# Shaping a minibinder for an ABC transporter ATP-binding protein

How can a small helical protein cover a surface that mixes tyrosine rings, prolines, exposed backbone and charged side chains? Nonpolar atoms benefit from burial, but polar groups that lose their water need new partners. This site on the ATP-binding protein of a gammaproteobacterial ABC transporter poses that problem to a 94-residue minibinder. All structures and outcomes here are computed, not measured, and real binding may differ.

Target sequence: MIDVESLTRYYGKTPAVQQVSFSIDERQIVGLLGHNGAGKTTVMKMLSGYLEPSSGTVLIGGKDLSTDAREIQRRLGYLPENLPIYPEMSIADYLDYAAHLKGLRGDEKRRAIRYSVDATELGARYFDPIGQLSRGFKQRVGVAQAILGEPELLILDEPGNGLDPQQNEHMRELVRDLSSRATVILSTHIMQRWMLFVTACWCSPTASWHWIRRWLRCAKVATCC

Starting binder: MTAEEYARRILETDDPAEAVRLVKEYRREHGGTRDDLQDHFLEAVKGASPELREQFEFFALLLNYAVRPLGEEQAKAAAEMFLRFYRRLEAELR

Modelled complex:
């Protein structure tokens, strides 16, 4: 379970997120809906532990992200909207690097990588440079790194953005399969593509926080957005 | 030292261990302030394309929090990738 209270983040003097509160139950696909600039990516970064809040708290599994970040981050996976890679790196090189950052070693690392490659169907391209891949395959690489170590929480920033309809369908099926073992939080500006899979939603309105309160009351309804 | 001076030194070094040490020192002195090291990293690459800035931001976030959630070897690996990516951006901005 994820509990967020009064989450706030400034960039310099500019408020990007102000006093956001919500709770998420385990084993759900939760959608964060809003336009670009509504603070979705900033919230996702803070939930991942990569961005420190200006104020507020994040509890994941009852543990405070500010004091237990290492333990929490080992159990979570994060897909940024634009995967940070060098085009000349192979999928193998990138996953080895990502697994190292998660503290995976030896046989555990090999098993984690094999699982990720199998789940994302990247085996045929495993030694190819990532720069040669389509956007759809690059997104698969991003998911493969995010699921290393079979995390309990997946944070996916715009996982379907830039994909054609067939690639989006494959991504939705992958996310549904992953949700059997993990809580999934995804951001999107096109909720209609995710409505059949989302079991709860959070809506970030352009000018008001009243949608956050409604979302917290609609934890199991996929149509609240 | 100010957050801006820390950012400048971190971006100027070629030594991942020095980058990690400077981030740790910054966190000791400036933890929880609005004068955030991250903002100064992003200012340094404001001329790059939006996609490249977003990718750099991820590496910068990873480095900023390497002191607490990562072990020493992982923190150095994060710093190495951050500096390598910055040098690529720096060359393209010329």
């Amino acid at each position: 379970m994820i509990d967020v209270e009064s989450l706030t983040r400034y960039y310099g003097k500019t408020p990007a997120v102000q006093q956001v509160s919500f709770s998420i139950d385990e084993r759900q696909i939760v959608g964060l809906l809003g336009h670009n600039g509504a603070g979705k990516t900033t919230v996702m970064k803070m939930l991942s532990g990569y961005l420190e809040p200006s104020s507020g708290t994040v509890l994941i599994g009852g543990k405070d992200l500010s004091t237990d970040a290492r333990e929490i981050q080992r159990r979570l996976g994060y897909l940024p909207e634009n995967l940070p890679i060098y085009p000349e790196m192979s999928i193998a090189d990138y996953l080895d690097y990502a697994a190292h950052l998660k503290g995976l070693r030896g046989d555990e690392k090999r098993r984690a990588i094999r699982y990720s490659v199998d789940a994302t169907e990247l085996g045929a391209r495993y030694f190819d440079p990532i720069g040669q891949l389509s956007r759809g395959f690059k997104q698969r690489v991003g998911v493969a790194q995010a699921i290393l170590g079979e995390p309990e929480l997946l944070i996916l920033d715009e996982p379907g953005n830039g994909l054609d309809p067939q690639q989006n369908e494959h991504m939705r099926e992958l996310v549904r399969d992953l949700s059997s073992r993990a809580t999934v939080i995804l951001s999107t500006h096109i909720m209609q593509r995710w409505m059949l899979f989302v079991t709860a939603c959070w809506c970030s309105p352009t000018a008001s926080w009243h949608w956050i309160r409604r979302w917290l009351r609609c934890a199991k309804v996929a149509t609240c957005c | 030292m100010t957050a801006e001076e820390y950012a400048r030194r971190i971006l100027e070094t070629d030594d991942p261990a020095e980058a990690v040490r400077l981030v740790k020192e910054y966190r000791r002195e400036h933890g929880g302030t609005r004068d955030d090291l991250q903002d100064h990293f992003l200012e340094a690459v404001k001329g790059a394309s939006p996609e490249l800035r977003e990718q750099f931001e991820f590496f910068a976030l990873l480095l900023n929090y390497a002191v607490r959630p990562l072990g020493e070897e992982q923190a150095k690996a994060a710093a190495e990738m951050f500096l390598r990516f910055y040098r690529r951006l720096e060359a393209e901005l010329r």

Each step makes replacements in the template, the best binder so far, and is judged against it. Replaced residues always belong to the binder.

## Helices 4 and 5 and their connecting loop

Problem: Does predicted binding get worse or better with tryptophan in place of Gly71 and lysine in place of Gln74?

Solution: Worse, most likely, so the template stays. Loop residue Gly71 only grazes target Arg70, while Gln74 in helix 5 rests against target His100 and Leu101. The variant cannot be placed reliably. Losing glycine's flexibility may strain the loop, but neither replacement is tested alone.

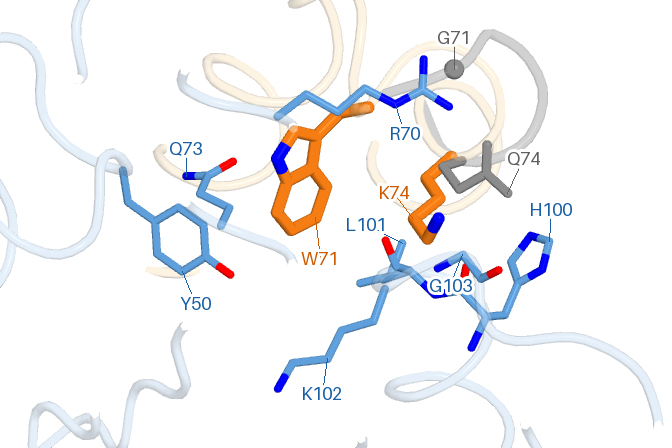
Trp71 and Lys74 laid onto the template's pose near target Arg70, His100 and Leu101, with old side chains gray, new ones orange and target residues blue. The close-ups each come from a single predicted structure, whose polar contacts are dashed; the text follows the consensus of the predictions, so the two can differ.

Problem: Could alanine in place of Pro69 give the binder a tighter predicted hold?

Solution: Yes, a far tighter hold is predicted, and this becomes the template. At the end of helix 4, proline touches target Ala69, Arg70 and Gln73; alanine keeps only target Ala69. Elsewhere, binder Asp35 gains a salt bridge to target Arg9, and binder Leu62 reaches target Leu101. Local contacts do not explain the gain, though alanine may allow a more regular helix.

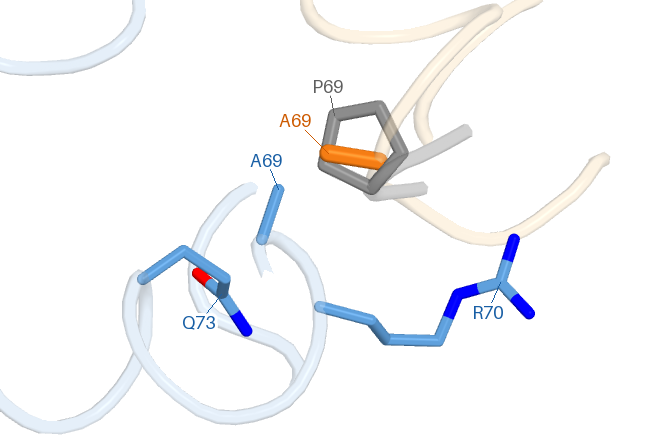
Alanine in place of Pro69, beside target Ala69, Arg70 and Gln73.

Problem: What verdict would you predict for tryptophan in place of Phe59, glutamate in place of Leu62 and tyrosine in place of Phe85?

Solution: Favorable; modelled binding goes up, and all three enter the template. In helix 4, the larger Trp59 keeps target Pro84 and adds Tyr97. Glu62 retains leucine's packing against target Tyr50 and Leu101 and adds hydrogen bonds to Tyr50 and Tyr97, whose hydroxyls suit a carboxylate. In helix 5, Tyr85 meets target Tyr86 just as phenylalanine does. The credit belongs to the group.

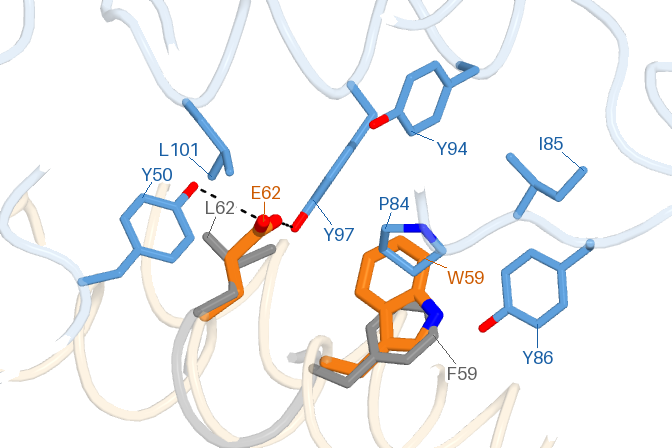
Glutamate in place of Leu62 and tryptophan in place of Phe59, near target Tyr50, Pro84 and Tyr97.

Problem: How does predicted affinity change with tyrosine in place of Glu62 and asparagine in place of Arg88?

Solution: Predicted affinity falls sharply, and the template stands. Tyr62 bonds to the backbone of target Leu101 but gives up the hydrogen bonds to target Tyr50 and Tyr97, a plausible cost. In helix 5, Arg88 lies against target Tyr86 and Pro87, whereas the shorter asparagine scarcely reaches Tyr86.

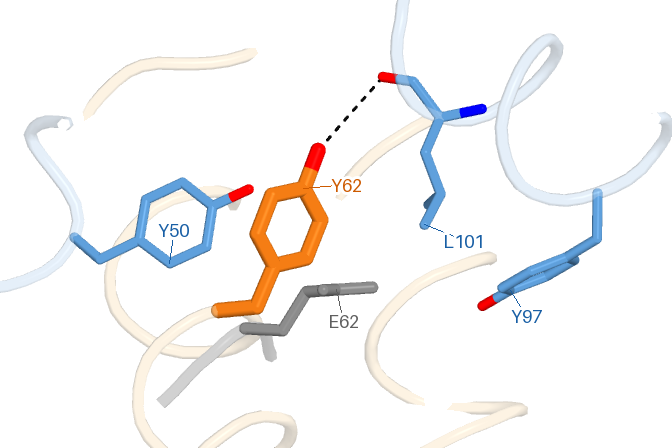
Tyrosine in place of Glu62, among target Tyr50, Tyr97 and Leu101.

Problem: Suppose the binder has methionine in place of Glu73 and alanine in place of Arg88. Is it expected to be a poorer binder?

Solution: Yes, a far poorer one is predicted, and both are dropped. In the template's helix 5, Glu73 bonds through its backbone to target His100, and Arg88 covers target Tyr86 and Pro87. No dependable binding arrangement emerges for the variant, leaving the cause open.

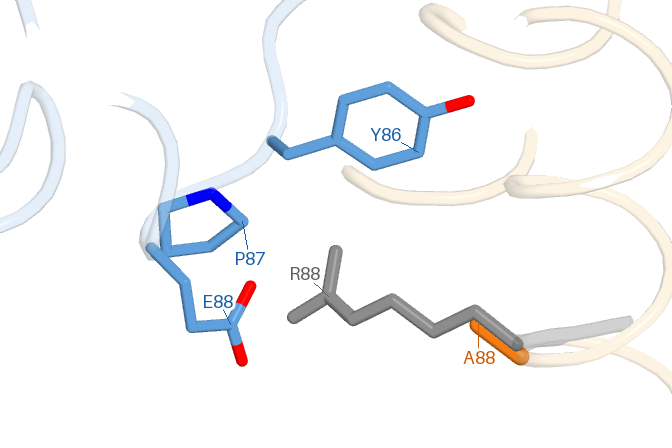
Alanine in place of Arg88, laid onto the template's pose near target Tyr86, Pro87 and Glu88.

Problem: Does modelled binding get worse or better with arginine in place of Leu70?

Solution: Most likely neither, so leucine stays. The new loop arginine keeps contact with target Gln73 and adds hydrogen bonds involving target Arg70 and Leu101. Losses elsewhere, including binder Ala77 against target Tyr97, may offset these gains.

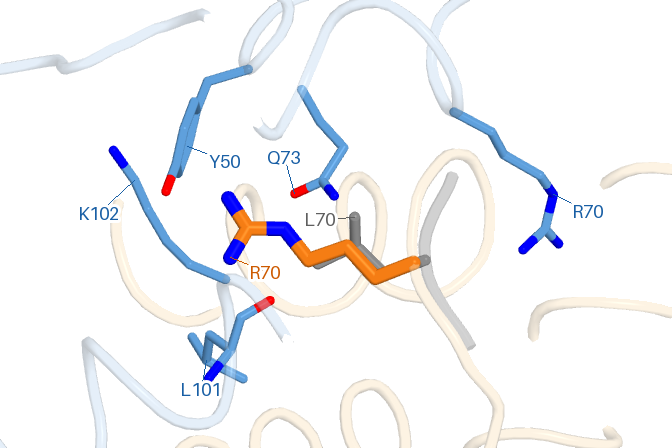
Arginine in place of Leu70, near target Arg70, Gln73 and Leu101.

## Around the target's tyrosines

Problem: Could asparagine in place of Leu61 and phenylalanine in place of Tyr65 tighten the predicted hold?

Solution: No, the computed hold is far looser, and neither is kept. In helix 4, position 61 shifts from target Lys45 to Tyr50, while Phe65 keeps target Gly49 and Tyr50 and adds Gln73. These contacts do not explain the drop; asparagine's polarity and weak helix preference might contribute.

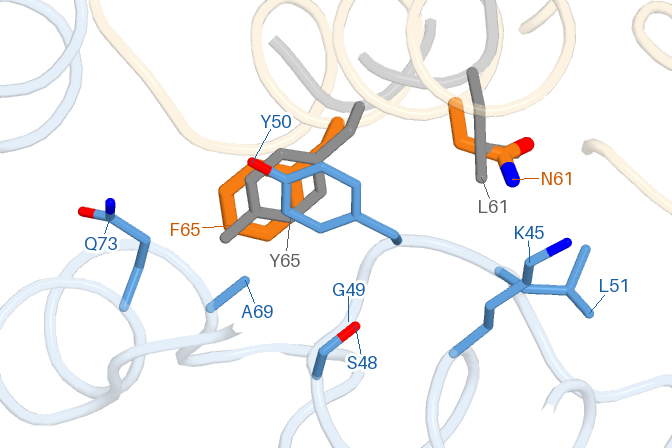
Phenylalanine in place of Tyr65 and asparagine in place of Leu61, near target Lys45, Gly49 and Tyr50.

Problem: What verdict would you expect for tyrosine in place of Arg84 and phenylalanine in place of Tyr85?

Solution: Unfavorable; predicted binding goes down steeply, so the template stays. Both original helix 5 residues press against target Tyr86, and the variant has no trustworthy placement. Earlier templates accommodate Phe85, which casts suspicion on position 84 without proving it responsible.

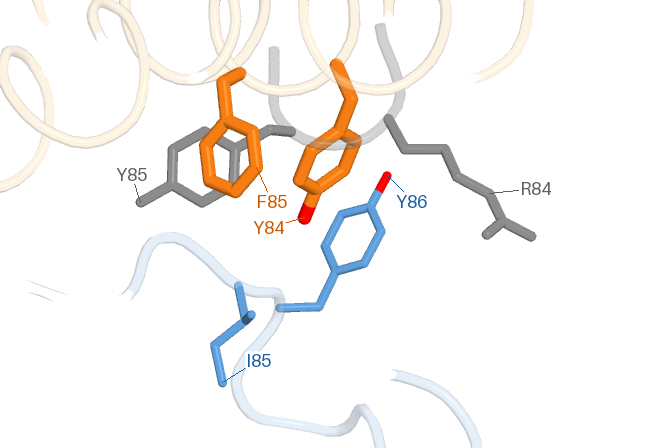
Phenylalanine in place of Tyr85 and tyrosine in place of Arg84, beside target Ile85 and Tyr86.

Problem: What happens to predicted affinity with aspartate in place of Tyr65 and valine in place of Ala78?

Solution: Predicted affinity falls greatly, and both are set aside. Tyr65 covers target Gly49 and Tyr50, while Ala78 in helix 5 just brushes target Tyr97. The variant's contacts are uncertain. A short acid may substitute poorly for the ring, or branched valine may crowd its neighbors.

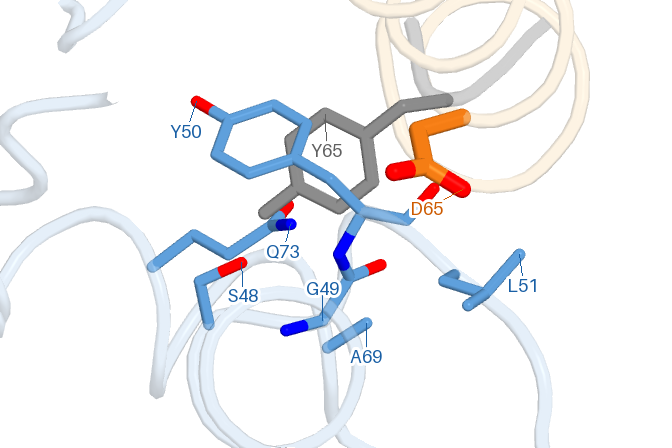
Aspartate in place of Tyr65, near target Gly49 and Tyr50.

Problem: Suppose there is tyrosine in place of both Glu54 and Glu62. Is a poorer binder predicted?

Solution: Yes, a much poorer one is expected, so the glutamates stay. Tyr54 in helix 4 escapes the like charge of target Glu81 but loses a hydrogen bond to target Asn82. Tyr62 touches only target Tyr50. The repeated loss of Glu62's hydrogen bonds suggests that they matter.

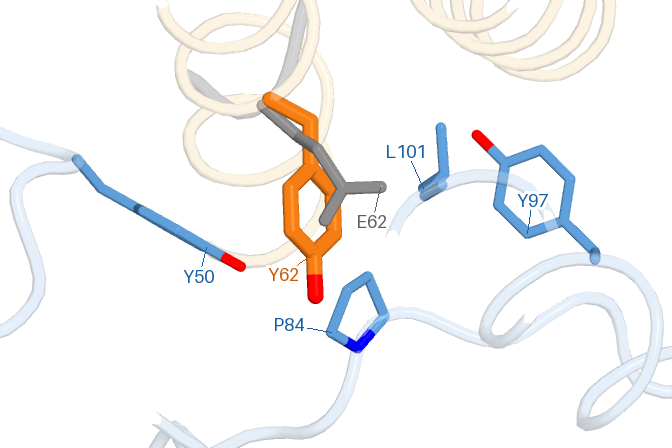
Tyrosine in place of Glu62, with target Tyr50, Pro84, Tyr97 and Leu101.

Problem: Is computed binding worse or better with leucine in place of Met81 and lysine in place of Arg88?

Solution: Most likely neither, and the template is unchanged. Leu81 in helix 5 loses target Met89 and a backbone hydrogen bond to target Tyr86, but still offers nonpolar surface to Tyr86 and Tyr97. Lys88 merely skims target Pro87, suggesting that arginine's fuller packing is dispensable here.

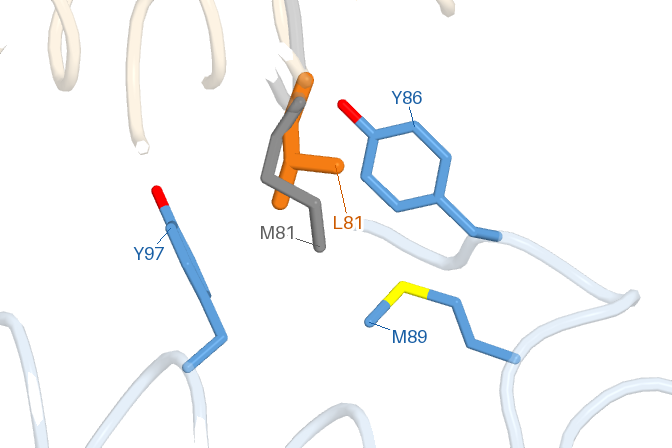
Leucine in place of Met81, among target Tyr86, Met89 and Tyr97.

## Along helix 4 and its flanks

Problem: Could phenylalanine in place of Leu61, with arginine in place of both Glu62 and Tyr65, give a tighter modelled hold?

Solution: No, the predicted hold is much looser, and none carries forward. Phe61 moves from target Lys45 to Tyr50. Arg62 abandons the target tyrosines and bonds to Gln145, while Arg65 leaves target Gly49 and Tyr50 for Gln73. The new hydrogen bonds apparently cannot make up for the lost interactions.

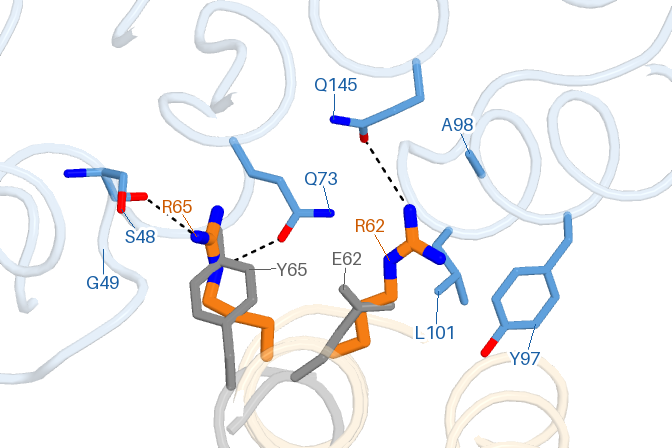
Arginine in place of Glu62 and Tyr65, near target Gln73, Tyr97, Leu101 and Gln145.

Problem: What verdict would you predict for glutamate in place of Gln55?

Solution: Neutral; modelled binding is flat, and glutamine stays. Both side chains reach from helix 4 to target Pro84, so their similar shape may matter more than their charge.

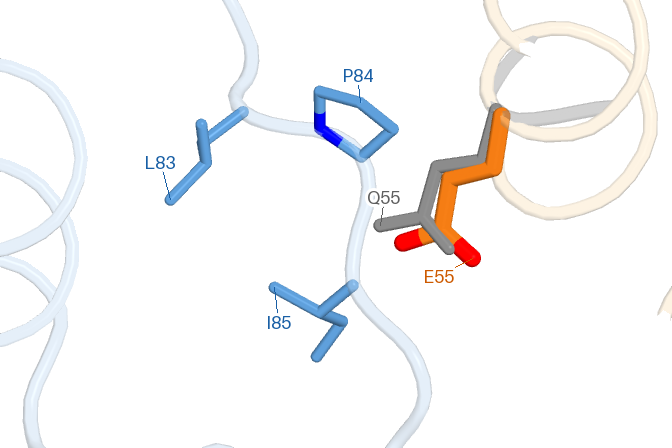
Glutamate in place of Gln55, beside target Leu83, Pro84 and Ile85.

Problem: How does predicted affinity respond to methionine in place of Leu61 and histidine in place of Ala78?

Solution: Predicted affinity falls a long way, and the template stands. Met61 keeps target Lys45 and adds Tyr50 and Leu51. His78 forms a hydrogen bond to target Tyr97, which alanine hardly reaches, while binder Glu62 loses target Tyr97 and Leu101. Histidine may be displacing a more useful partner.

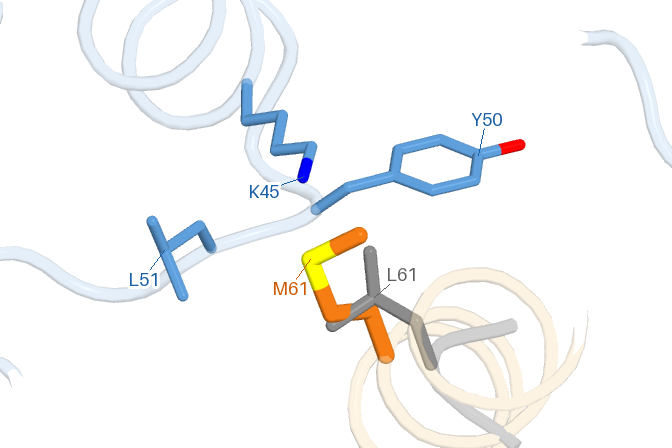
Methionine in place of Leu61, near target Lys45, Tyr50 and Leu51.

Problem: Suppose the binder carries leucine in place of Gln38 and methionine in place of Phe58. Is it expected to be a poorer binder?

Solution: No, a better one is predicted, and both join the template. In helix 3, Gln38 has no steady contact, whereas leucine lightly touches target Arg9, Tyr11 and Leu51. Flexible Met58 keeps the ring's target partners, Tyr50, Tyr78, Pro80 and Pro84. Binder Asp36 takes over the salt bridge to target Arg9, and binder Asp39 and Leu42 engage target Gly12 and Tyr11, respectively. Helix 3 may settle closer, though either replacement could be responsible.

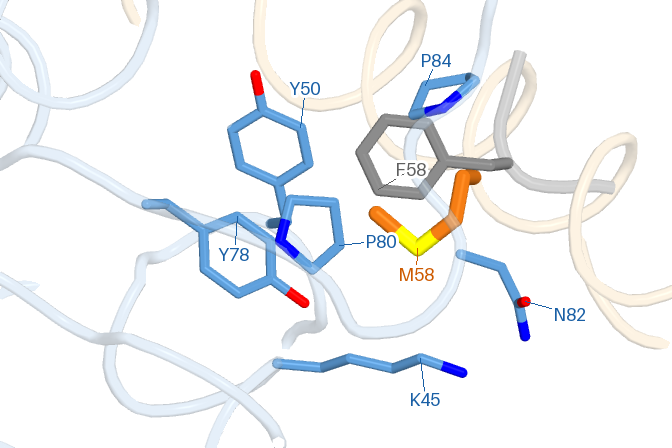
Methionine in place of Phe58, among target Tyr50, Tyr78, Pro80 and Pro84.

Problem: Does predicted binding get worse or better with valine in place of Leu70 and leucine in place of binder Tyr86?

Solution: Most likely neither, so the template stays. The shorter Val70 keeps the loop's backbone hydrogen bond to target Arg70 but loses target Gln73 and Leu101. Binder position 86, in helix 5, makes no lasting contact either way. A new salt bridge from binder Arg84 to target Glu88 may help compensate.

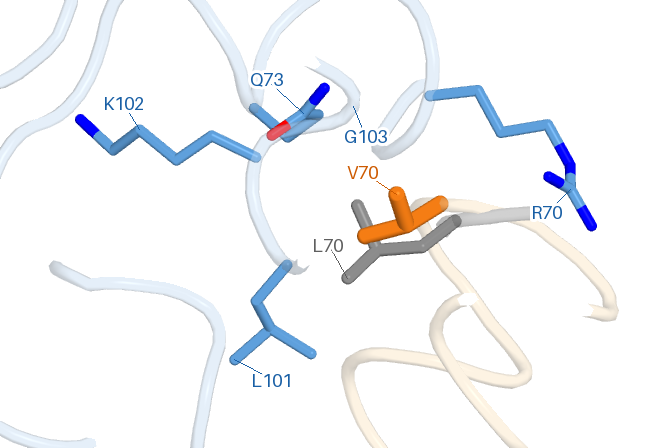
Valine in place of Leu70, near target Arg70, Gln73 and Leu101.

## The whole interface

The best design carries Leu38, Met58, Trp59, Glu62, Ala69 and Tyr85. Its interface is modelled with confidence, and its predicted binding is far better than the starting binder's.

Final binder: MTAEEYARRILETDDPAEAVRLVKEYRREHGGTRDDLLDHFLEAVKGASPELREQFEMWALELNYAVRALGEEQAKAAAEMFLRYYRRLEAELR

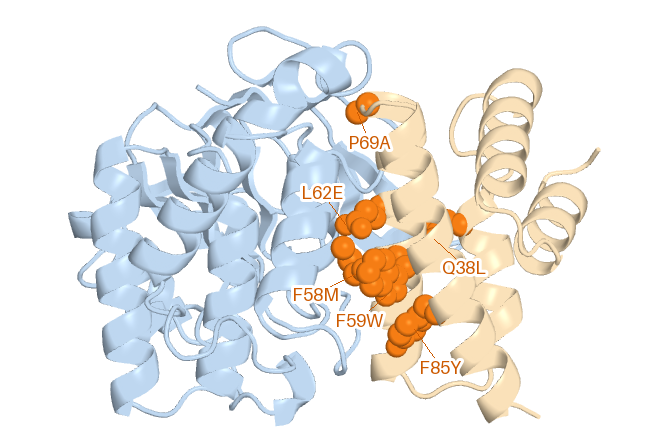
The final complex, with the target pale blue, the binder pale orange and side chains that differ from the start as orange spheres.

The predictions favor an interface carried by binder helices 4 and 5. Hydrophobic side chains at 58, 59 and 61 and a ring at 65 cover the surface around target Tyr50 and Pro84, while glutamate at 62 links target Tyr50 and Tyr97. Alanine rather than proline at binder position 69 is the only gain traced to a single replacement. Around target Tyr86, the favored binders offer methionine or leucine at 81, arginine at 84, a ring at 85 and a long basic side chain at 88. Binder positions 55 and 70 tolerate some variation.

The predictions disfavor tyrosine or arginine at binder position 62, charge at 65, larger residues at 78 and short ones at 88, and no variant that replaces Leu61 fares well. Each of these warnings comes from combined replacements. Overall, they favor covering the target's rings while preserving the glutamate that partners their hydroxyls.